Q: The target is the mycobacterial nucleoid-associated protein YbaB: MRPEVEQLLQQWNSVLSLLDEQVERMRTEAFAVSDQTGTVEITVNGQLRLVDLRIDPGILGLGAQEVSERINEALSEAMVFANENVDAEVSELESRVVEALAKLRDSPPAQ

The starting antibody Fv, numbered sequentially along each chain, is: VH: EVTLKESGPALVKPTQTLTLTCTFSGFSLEYDEIAVGWIRQPPGKALEWLANIYADDDKYYNPSLKNRLTISKDTSKNQVVLTMTNMDPVDTATYYCARVLFRIIRVWGQGTMVTVSS VL: DIQMTQSPSSLSASVGDRVTITCLASEDIDGELAWYQQKPGKAPKLLIYASYVLMSGVPSRFSGSGSGTDYTLTISSLQPEDFATYYCQQYYTDVYTFGGGTKVEIK

Backbone model:
């Protein structure tokens, strides 16, 4: 008979849903970081993909090398910021998965 | 680093005109994506937006105060000036100037307290 | 004018509580909403723009969500340094409007 097996499969599908939720969150969330001067802003998602770049037009006259240096600074810091947030998200996800699996084990056994 | 600093009188008598100057550094008000705005906050009360001025000299005012407000800029001095006529004790507030980039208020000055009292 | 109705006007919560602040626009603002934090005696600080984009230096316990007319700021685990007044603000039109503020006090 399969009732215990069907509950394990249901719990497995719940875990897969949690994982799918996290992947979607990482695609759709956004983290914005500026360089130290506040004139360049990089936005990345939780997958570390660049989703927006904003440059204060007031610095375009400073030349390509200066603009590029500010872009690289903001990008480096954006990667750090996004990674810190994703690490916290993954820790939360691990807790939710452990909790979901524990609920199956805590069902009272049939007498 | 982008900074803004408000200056003007701390005390104004009723009916007088308030003139506030925002002096800023770290950016130029020469590009259409950039504005300088003014926001005020009466003691213990909510924020109230007053006006924005853009590099192309487009100006936007809070409609409830439009007949009392004038905003202007001097880009050579990195300054924006707000003038508010017919001051009343209810206009007592902290006045902030702020940098707007891509329509978002991103950086605020420290604010200056203006008291309107006899 | 687009009116921004913010609720609650004040709340008191314990360290570690999940806090939710709601901002309702009188018309669709297409996600063009910012959240500011203001501590006593200080200028406001931008936390979030575009309804959900978190500014660097803002702790990950802060998040924003919403669309259309309904927007929410969430603090997932309230910390002592989070006591402050929070404001929403729309920038969809050229006439900017703020919510009335939500004062968050720690028990």
């Amino acid at each position: 008979m399969r009732p215990e097996v069907e509950q394990l499969l249901q719990q497995w599908n719940s875990v897969l849903s949690l994982l799918d939720e996290q992947v979607e969150r990482m695609r759709t969330e956004a983290f914005a970081v500026s360089d130290q001067t506040g004139t360049v802003e990089i936005t990345v998602n939780g997958q570390l993909r660049l989703v927006d770049l904003r440059i204060d037009p007031g610095i375009l006259g400073l030349g390509a090398q200066e603009v590029s240096e500010r872009i690289n600074e903001a990008l480096s810091e954006a990667m750090v910021f996004a990674n810190e947030n994703v690490d916290a998200e993954v820790s939360e996800l691990e807790s939710r998965v452990v909790e979901a699996l524990a609920k199956l084990r805590d069902s009272p056994p049939a007498q | 680093e982008v900074t803004l600093k408000e200056s003007g009188p701390a005390l104004v008598k009723p009916t007088q005109t308030l003139t506030l100057t925002c002096t800023f550094s770290g950016f130029s008000l020469e590009y259409d994506e950039i504005a300088v705005g003014w926001i005020r906050q009466p003691p213990g009360k909510a924020l109230e937006w007053l006006a924005n001025i853009y590099a192309d000299d487009d100006k936007y005012y809070n409609p409830s105060l439009k007949n009392r407000l004038t905003i202007s800029k001097d880009t050579s001095k990195n300054q924006v000036v707000l003038t508010m006529t017919n001051m009343d004790p209810v206009d007592t507030a902290t006045y902030y100037c702020a940098r707007v980039l891509f329509r978002i208020i991103r950086v605020w000055g420290q604010g200056t307290m203006v008291t309107v009292s006899s | 004018d687009i009116q921004m109705t913010q609720s609650p006007s004040s709340l008191s919560a314990s360290v570690g509580d999940r806090v939710t602040i709601t901002c309702l626009a009188s018309e669709d603002i297409d996600g063009e909403l910012a959240w500011y934090q203001q501590k006593p005696g200080k200028a406001p600080k931008l936390l979030i723009y575009a309804s959900y984009v978190l500014m660097s230096g803002v702790p990950s316990r802060f998040s924003g969500s919403g669309s259309g007319t309904d927007y929410t700021l969430t603090i997932s685990s309230l910390q002592p340094e989070d006591f402050a007044t929070y404001y929403c603000q729309q920038y969809y039109t050229d006439v900017y409007t703020f919510g009335g503020g939500t004062k968050v006090e720690i028990k």

A: All structures and binding outcomes here are computed predictions, not measurements.

Q: Would E to Y at heavy-chain position 33, in CDR-H1, be a predicted step backward?

A: Yes, a large one. The glutamate rests against target P57, while the tyrosine variant cannot be placed reliably. A rigid ring may not fit here.

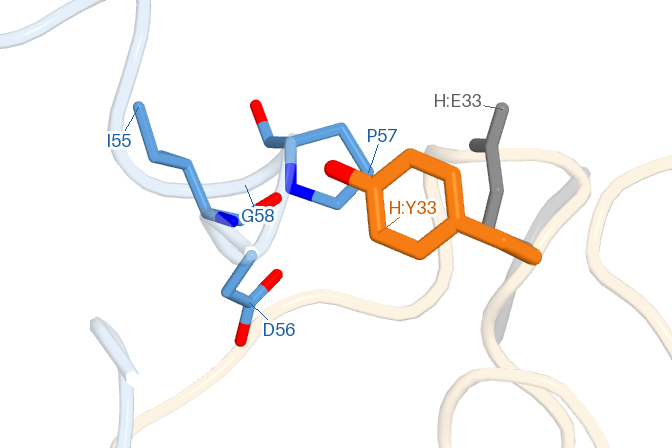
Heavy-chain E (gray) to Y (orange) at position 33, overlaid on the earlier pose, with target I55, D56, P57 and G58 (blue). The close-ups each come from a single predicted structure, whose polar contacts are dashed; the text counts only contacts that most of the models share.

Q: Evaluate L to F at heavy-chain position 101, in CDR-H3: better, worse, or equivalent?

A: A worse predicted binder. Leucine has no consistent target contact, and phenylalanine leaves the binding mode uncertain, perhaps by crowding the loop.

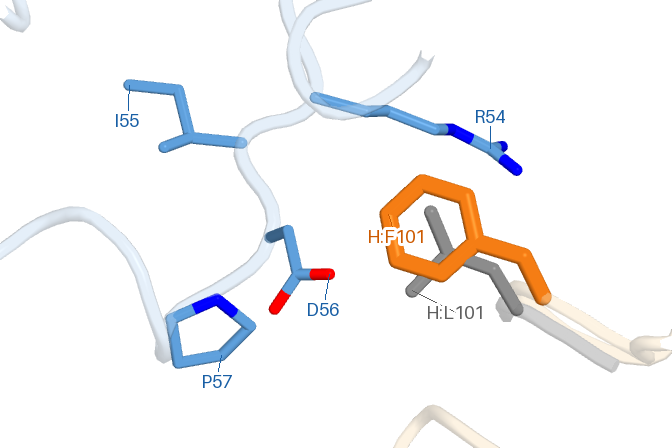
Heavy-chain L to F at position 101, with target R54, I55, D56 and P57.

Q: Say that heavy-chain swap is L to T instead. Gain, loss, or no real change?

A: A predicted gain, making this the template, the design that subsequent swaps build on. Threonine grazes target G38. Heavy-chain D32 gains a hydrogen bond to the target's G58 backbone, heavy-chain F102 meets target T39, and light-chain V53 meets target T43. A small polar residue may let its neighbors settle closer.

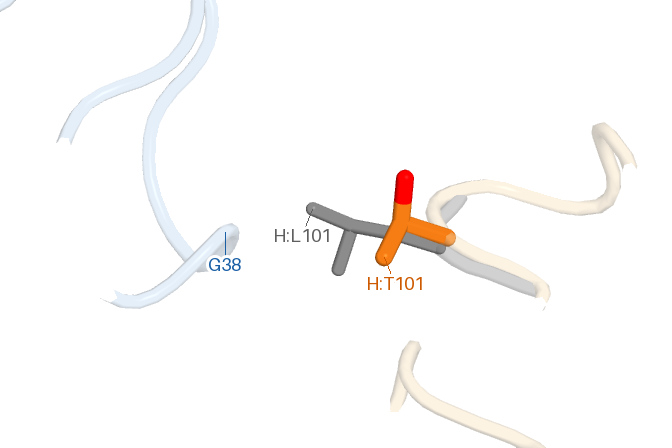
Heavy-chain L to T at position 101, with target G38 and the old binder overlaid on the new pose.

Q: Would F to P at heavy-chain position 102, with Y to E at light-chain position 52 in CDR-L2, be a setback?

A: Yes, predicted binding worsens sharply. In the template, the phenylalanine lies against target T39, R54, I55 and D56, and the tyrosine against target A30. Without these rings no dependable pose emerges, though neither swap can be singled out.

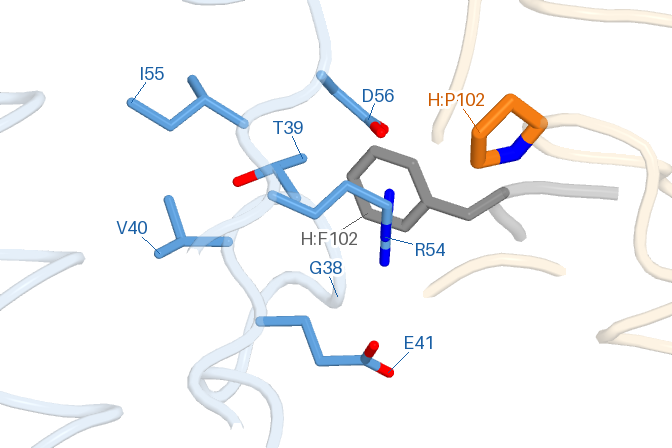
Heavy-chain F to P at position 102, with target G38 to E41 and R54 to D56.

Q: Evaluate F to E at heavy-chain position 102 alone: better, worse, or equivalent?

A: Far worse in the prediction, with no convincing placement. Glutamate probably cannot replace the ring's broad packing surface, and target D56 may repel it.

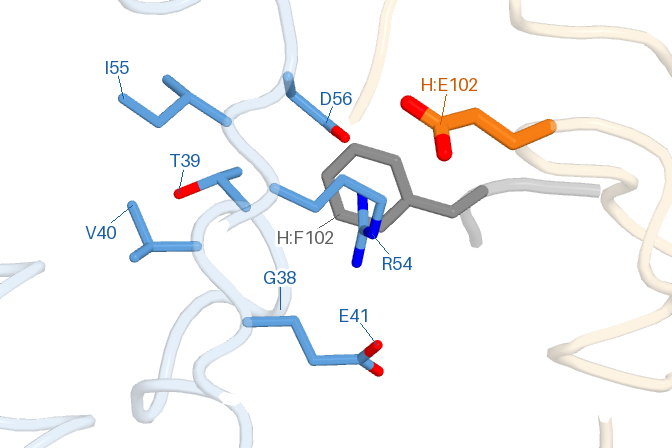
Heavy-chain F to E at position 102, with target G38 to E41 and R54 to D56.

Q: Take S to A at light-chain position 56, in CDR-L2. Gain, loss, or no real change?

A: No real change is predicted, so serine stays. Both residues lean on target F81 and form a backbone-to-backbone hydrogen bond with target A32, which needs no hydroxyl.

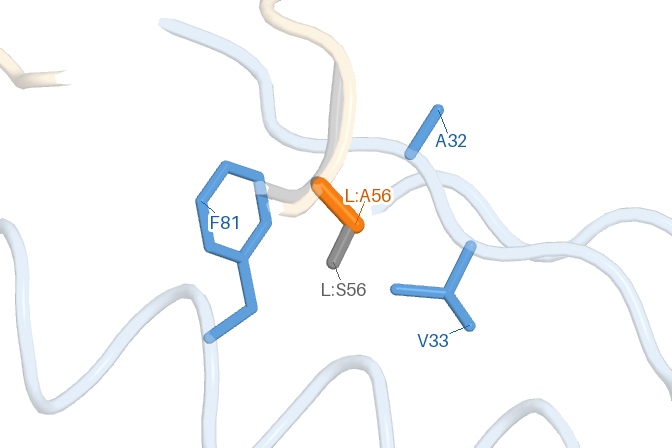
Light-chain S to A at position 56, with target A32, V33 and F81.

Q: Would M to V at light-chain position 55, in CDR-L2, be a step backward?

A: No, a predicted step forward, and valine joins the template. Either residue only brushes target A32 and F81, so local contacts do not explain it. Light-chain framework residue S60 gains a hydrogen bond to target R25, suggesting an indirect effect.

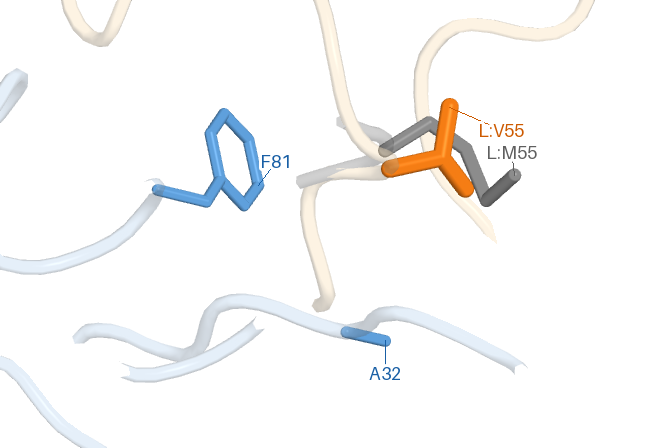
Light-chain M to V at position 55, with target A32 and F81.

Q: Evaluate E to M at heavy-chain position 33: better, worse, or equivalent?

A: Equivalent as modelled, so glutamate remains. Both residues sit against target D56 and hydrogen-bond to it through their backbone. The charge seems dispensable when another flexible side chain takes its place.

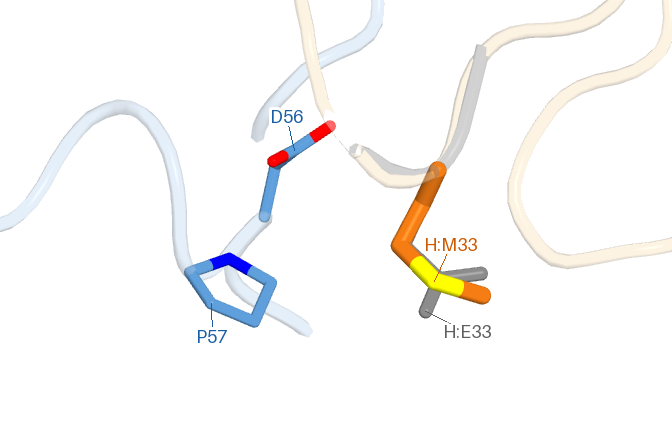
Heavy-chain E to M at position 33, with target D56 and P57.

Q: Say a trial combines Y to G at heavy-chain position 31, in CDR-H1, with Y to R at light-chain framework position 49. Gain, loss, or no real change?

A: A predicted gain, and both enter the template. Heavy-chain Y31 lies against target T39 and I59, whereas glycine just skims target D56 and G58. Light-chain Y49 contacts target A32 and hydrogen-bonds to target E41. Arginine instead forms a salt bridge with that glutamate and a hydrogen bond with target T43, despite the positive target R54 nearby. Charge pairing plausibly helps, but this trial cannot separate the swaps.

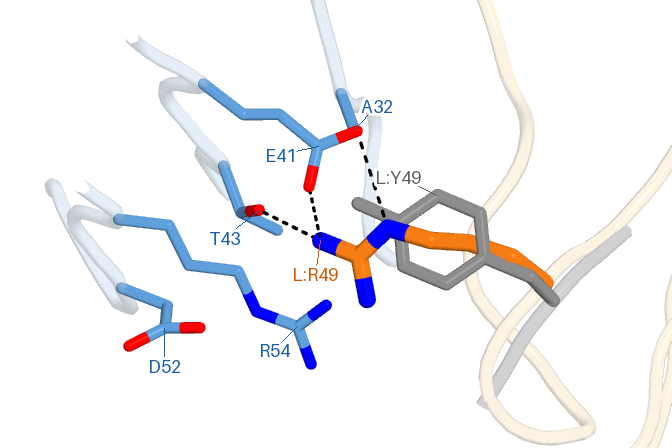
Light-chain Y to R at position 49, with target A32, E41, T43, D52 and R54.

Q: Would R to N at light-chain position 49 be a step backward?

A: Yes, predicted binding worsens. Asparagine hardly reaches target E41, losing the salt bridge and the bond to target T43, while light-chain S60 loses a hydrogen bond to target N85. Arginine's length and charge appear useful.

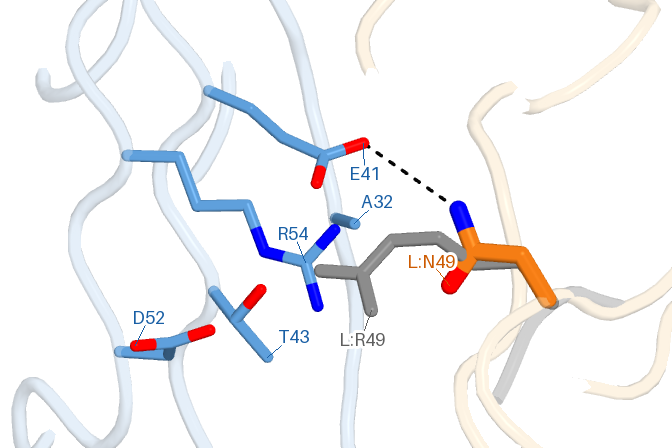
Light-chain R to N at position 49, with target A32, E41, T43, D52 and R54.

Q: Evaluate V to W at light-chain position 55: better, worse, or equivalent?

A: Equivalent in the prediction, so valine stays. Tryptophan spreads over target A32, V33, S34 and E41, where valine makes only glancing contact with the target. Touching more surface brings no evident benefit.

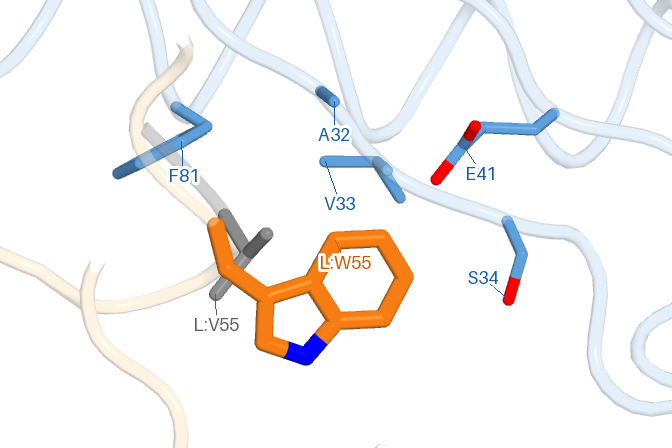
Light-chain V to W at position 55, with target A32, V33, S34, E41 and F81.

Q: Take F to D at heavy-chain position 102 with V to L at light-chain position 53, in CDR-L2. Gain, loss, or no real change?

A: A large predicted loss. The template's ring packing and the valine's contacts with target A30 and A32 give way to an uncertain pose. Aspartate may suffer as glutamate does, but leucine could contribute too.

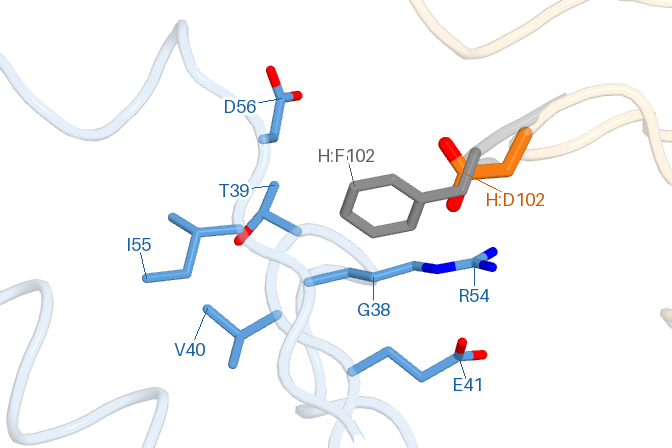
Heavy-chain F to D at position 102, with target G38 to E41 and R54 to D56.

Q: Would F to Y at heavy-chain position 102, with S to A at light-chain position 56, be a setback?

A: Yes, modelled binding worsens. Tyrosine keeps the ring's contacts and adds hydrogen bonds to the target backbone at T39 and D56, and alanine keeps the backbone bond to target A32. However, light-chain S60 loses its hydrogen bond to target N85, so the wider fit may shift.

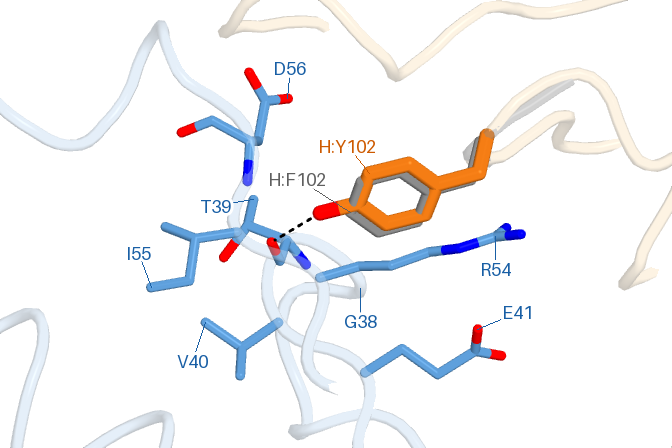
Heavy-chain F to Y at position 102, with target G38 to E41 and R54 to D56.

Q: Evaluate that heavy-chain F to Y swap alone: better, worse, or equivalent?

A: A far worse predicted binder. Tyrosine makes the same hydrogen bonds but retains packing only with target R54. Accommodating the hydroxyl may displace the ring, and the alanine in the paired trial may soften the damage.

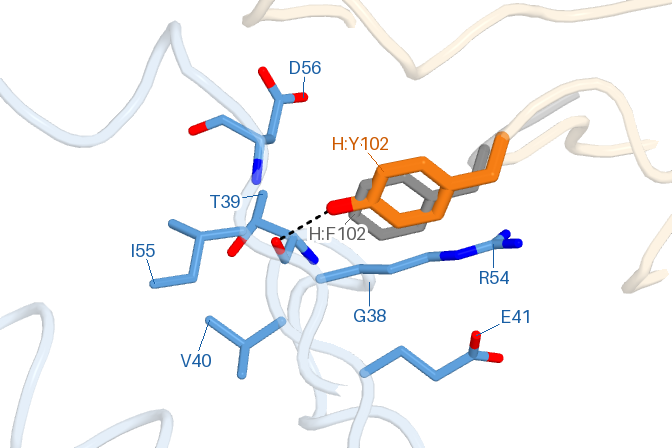
Heavy-chain F to Y at position 102 alone, with target G38 to E41 and R54 to D56.

Q: Say a trial pairs Y to W at heavy-chain position 54, in CDR-H2, with V to M at light-chain position 55. Gain, loss, or no real change?

A: A predicted loss. Neither heavy-chain ring consistently meets the target. Methionine presses on target A32 and light-chain S56 gains contact with target F81, but light-chain S60 loses its hydrogen bonds to target R25 and E89, which may be the cost.

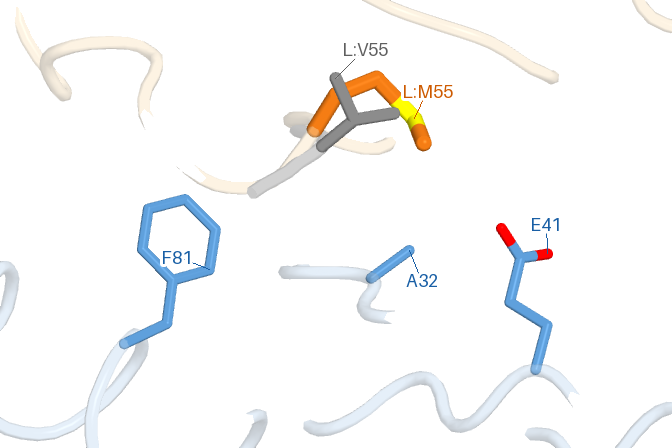
Light-chain V to M at position 55, with target A32, E41 and F81.

Q: Would that light-chain V to M swap alone be a step backward?

A: Yes, predicted binding worsens. The same contacts come and go, so methionine suffices for the loss. Since tryptophan is tolerated, size is an unlikely cause, and an indirect effect on light-chain S60 fits better.

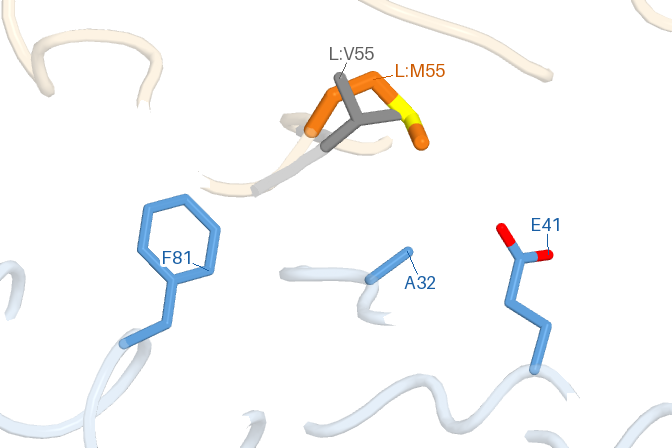
Light-chain V to M at position 55 alone, with target A32, E41 and F81.

Q: Evaluate R to K at heavy-chain position 99, in CDR-H3, with L to F at light-chain position 54, in CDR-L2: better, worse, or equivalent?

A: Far worse as modelled. Lysine, like arginine, grazes target Q36, T37 and G38. Phenylalanine keeps leucine's backbone bonds to target A30 and A32 and its packing against target F31 and F81. Yet although heavy-chain D32 gains packing against target G58, light-chain S56 loses its bond to target A32, and light-chain S60 its bonds to target R25 and N85. The larger ring may pry this stretch away, but neither swap is tested alone.

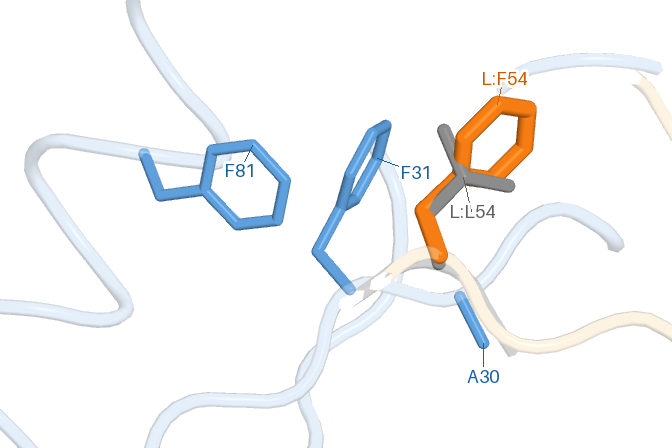
Light-chain L to F at position 54, with target A30, F31 and F81.

Q: Which design comes out best overall?

A: The template with heavy-chain Y to G at position 31 and L to T at position 101, plus light-chain Y to R at position 49 and M to V at position 55. It has a confidently modelled interface and is predicted to bind far better than the start.

Its sequence is: VH: EVTLKESGPALVKPTQTLTLTCTFSGFSLEGDEIAVGWIRQPPGKALEWLANIYADDDKYYNPSLKNRLTISKDTSKNQVVLTMTNMDPVDTATYYCARVTFRIIRVWGQGTMVTVSS VL: DIQMTQSPSSLSASVGDRVTITCLASEDIDGELAWYQQKPGKAPKLLIRASYVLVSGVPSRFSGSGSGTDYTLTISSLQPEDFATYYCQQYYTDVYTFGGGTKVEIK

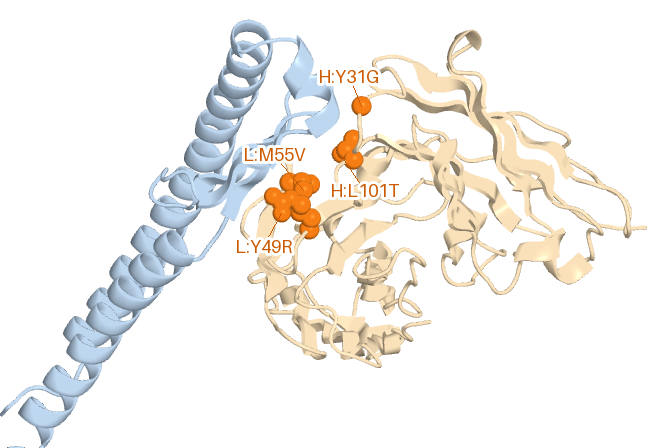
The final complex, with the target pale blue, the binder pale orange and the changed side chains as orange spheres.

Q: What does this target want from a binder?

A: On the light chain, the predictions favor backbone pairing from L54 and S56 to the target strand at A30 to A32, with the leucine against target F31 and F81. Light-chain Y52 and V53 cover that strand's alanines, and the small polar light-chain S60 bonds to target R25, N85 and E89. Long positive side chains, light-chain R49 and heavy-chain R106, pair with target E41.

On the heavy chain, they favor phenylalanine at position 102, against target T39 and R54 to D56, and a small residue such as threonine at heavy-chain position 101.

They disfavor acids or tyrosine at heavy-chain position 102, the aromatic rings tried at heavy-chain positions 33 and 101, asparagine at light-chain position 49 and methionine at light-chain position 55. Extra local contacts appear to matter less than preserving the fit of the whole interface.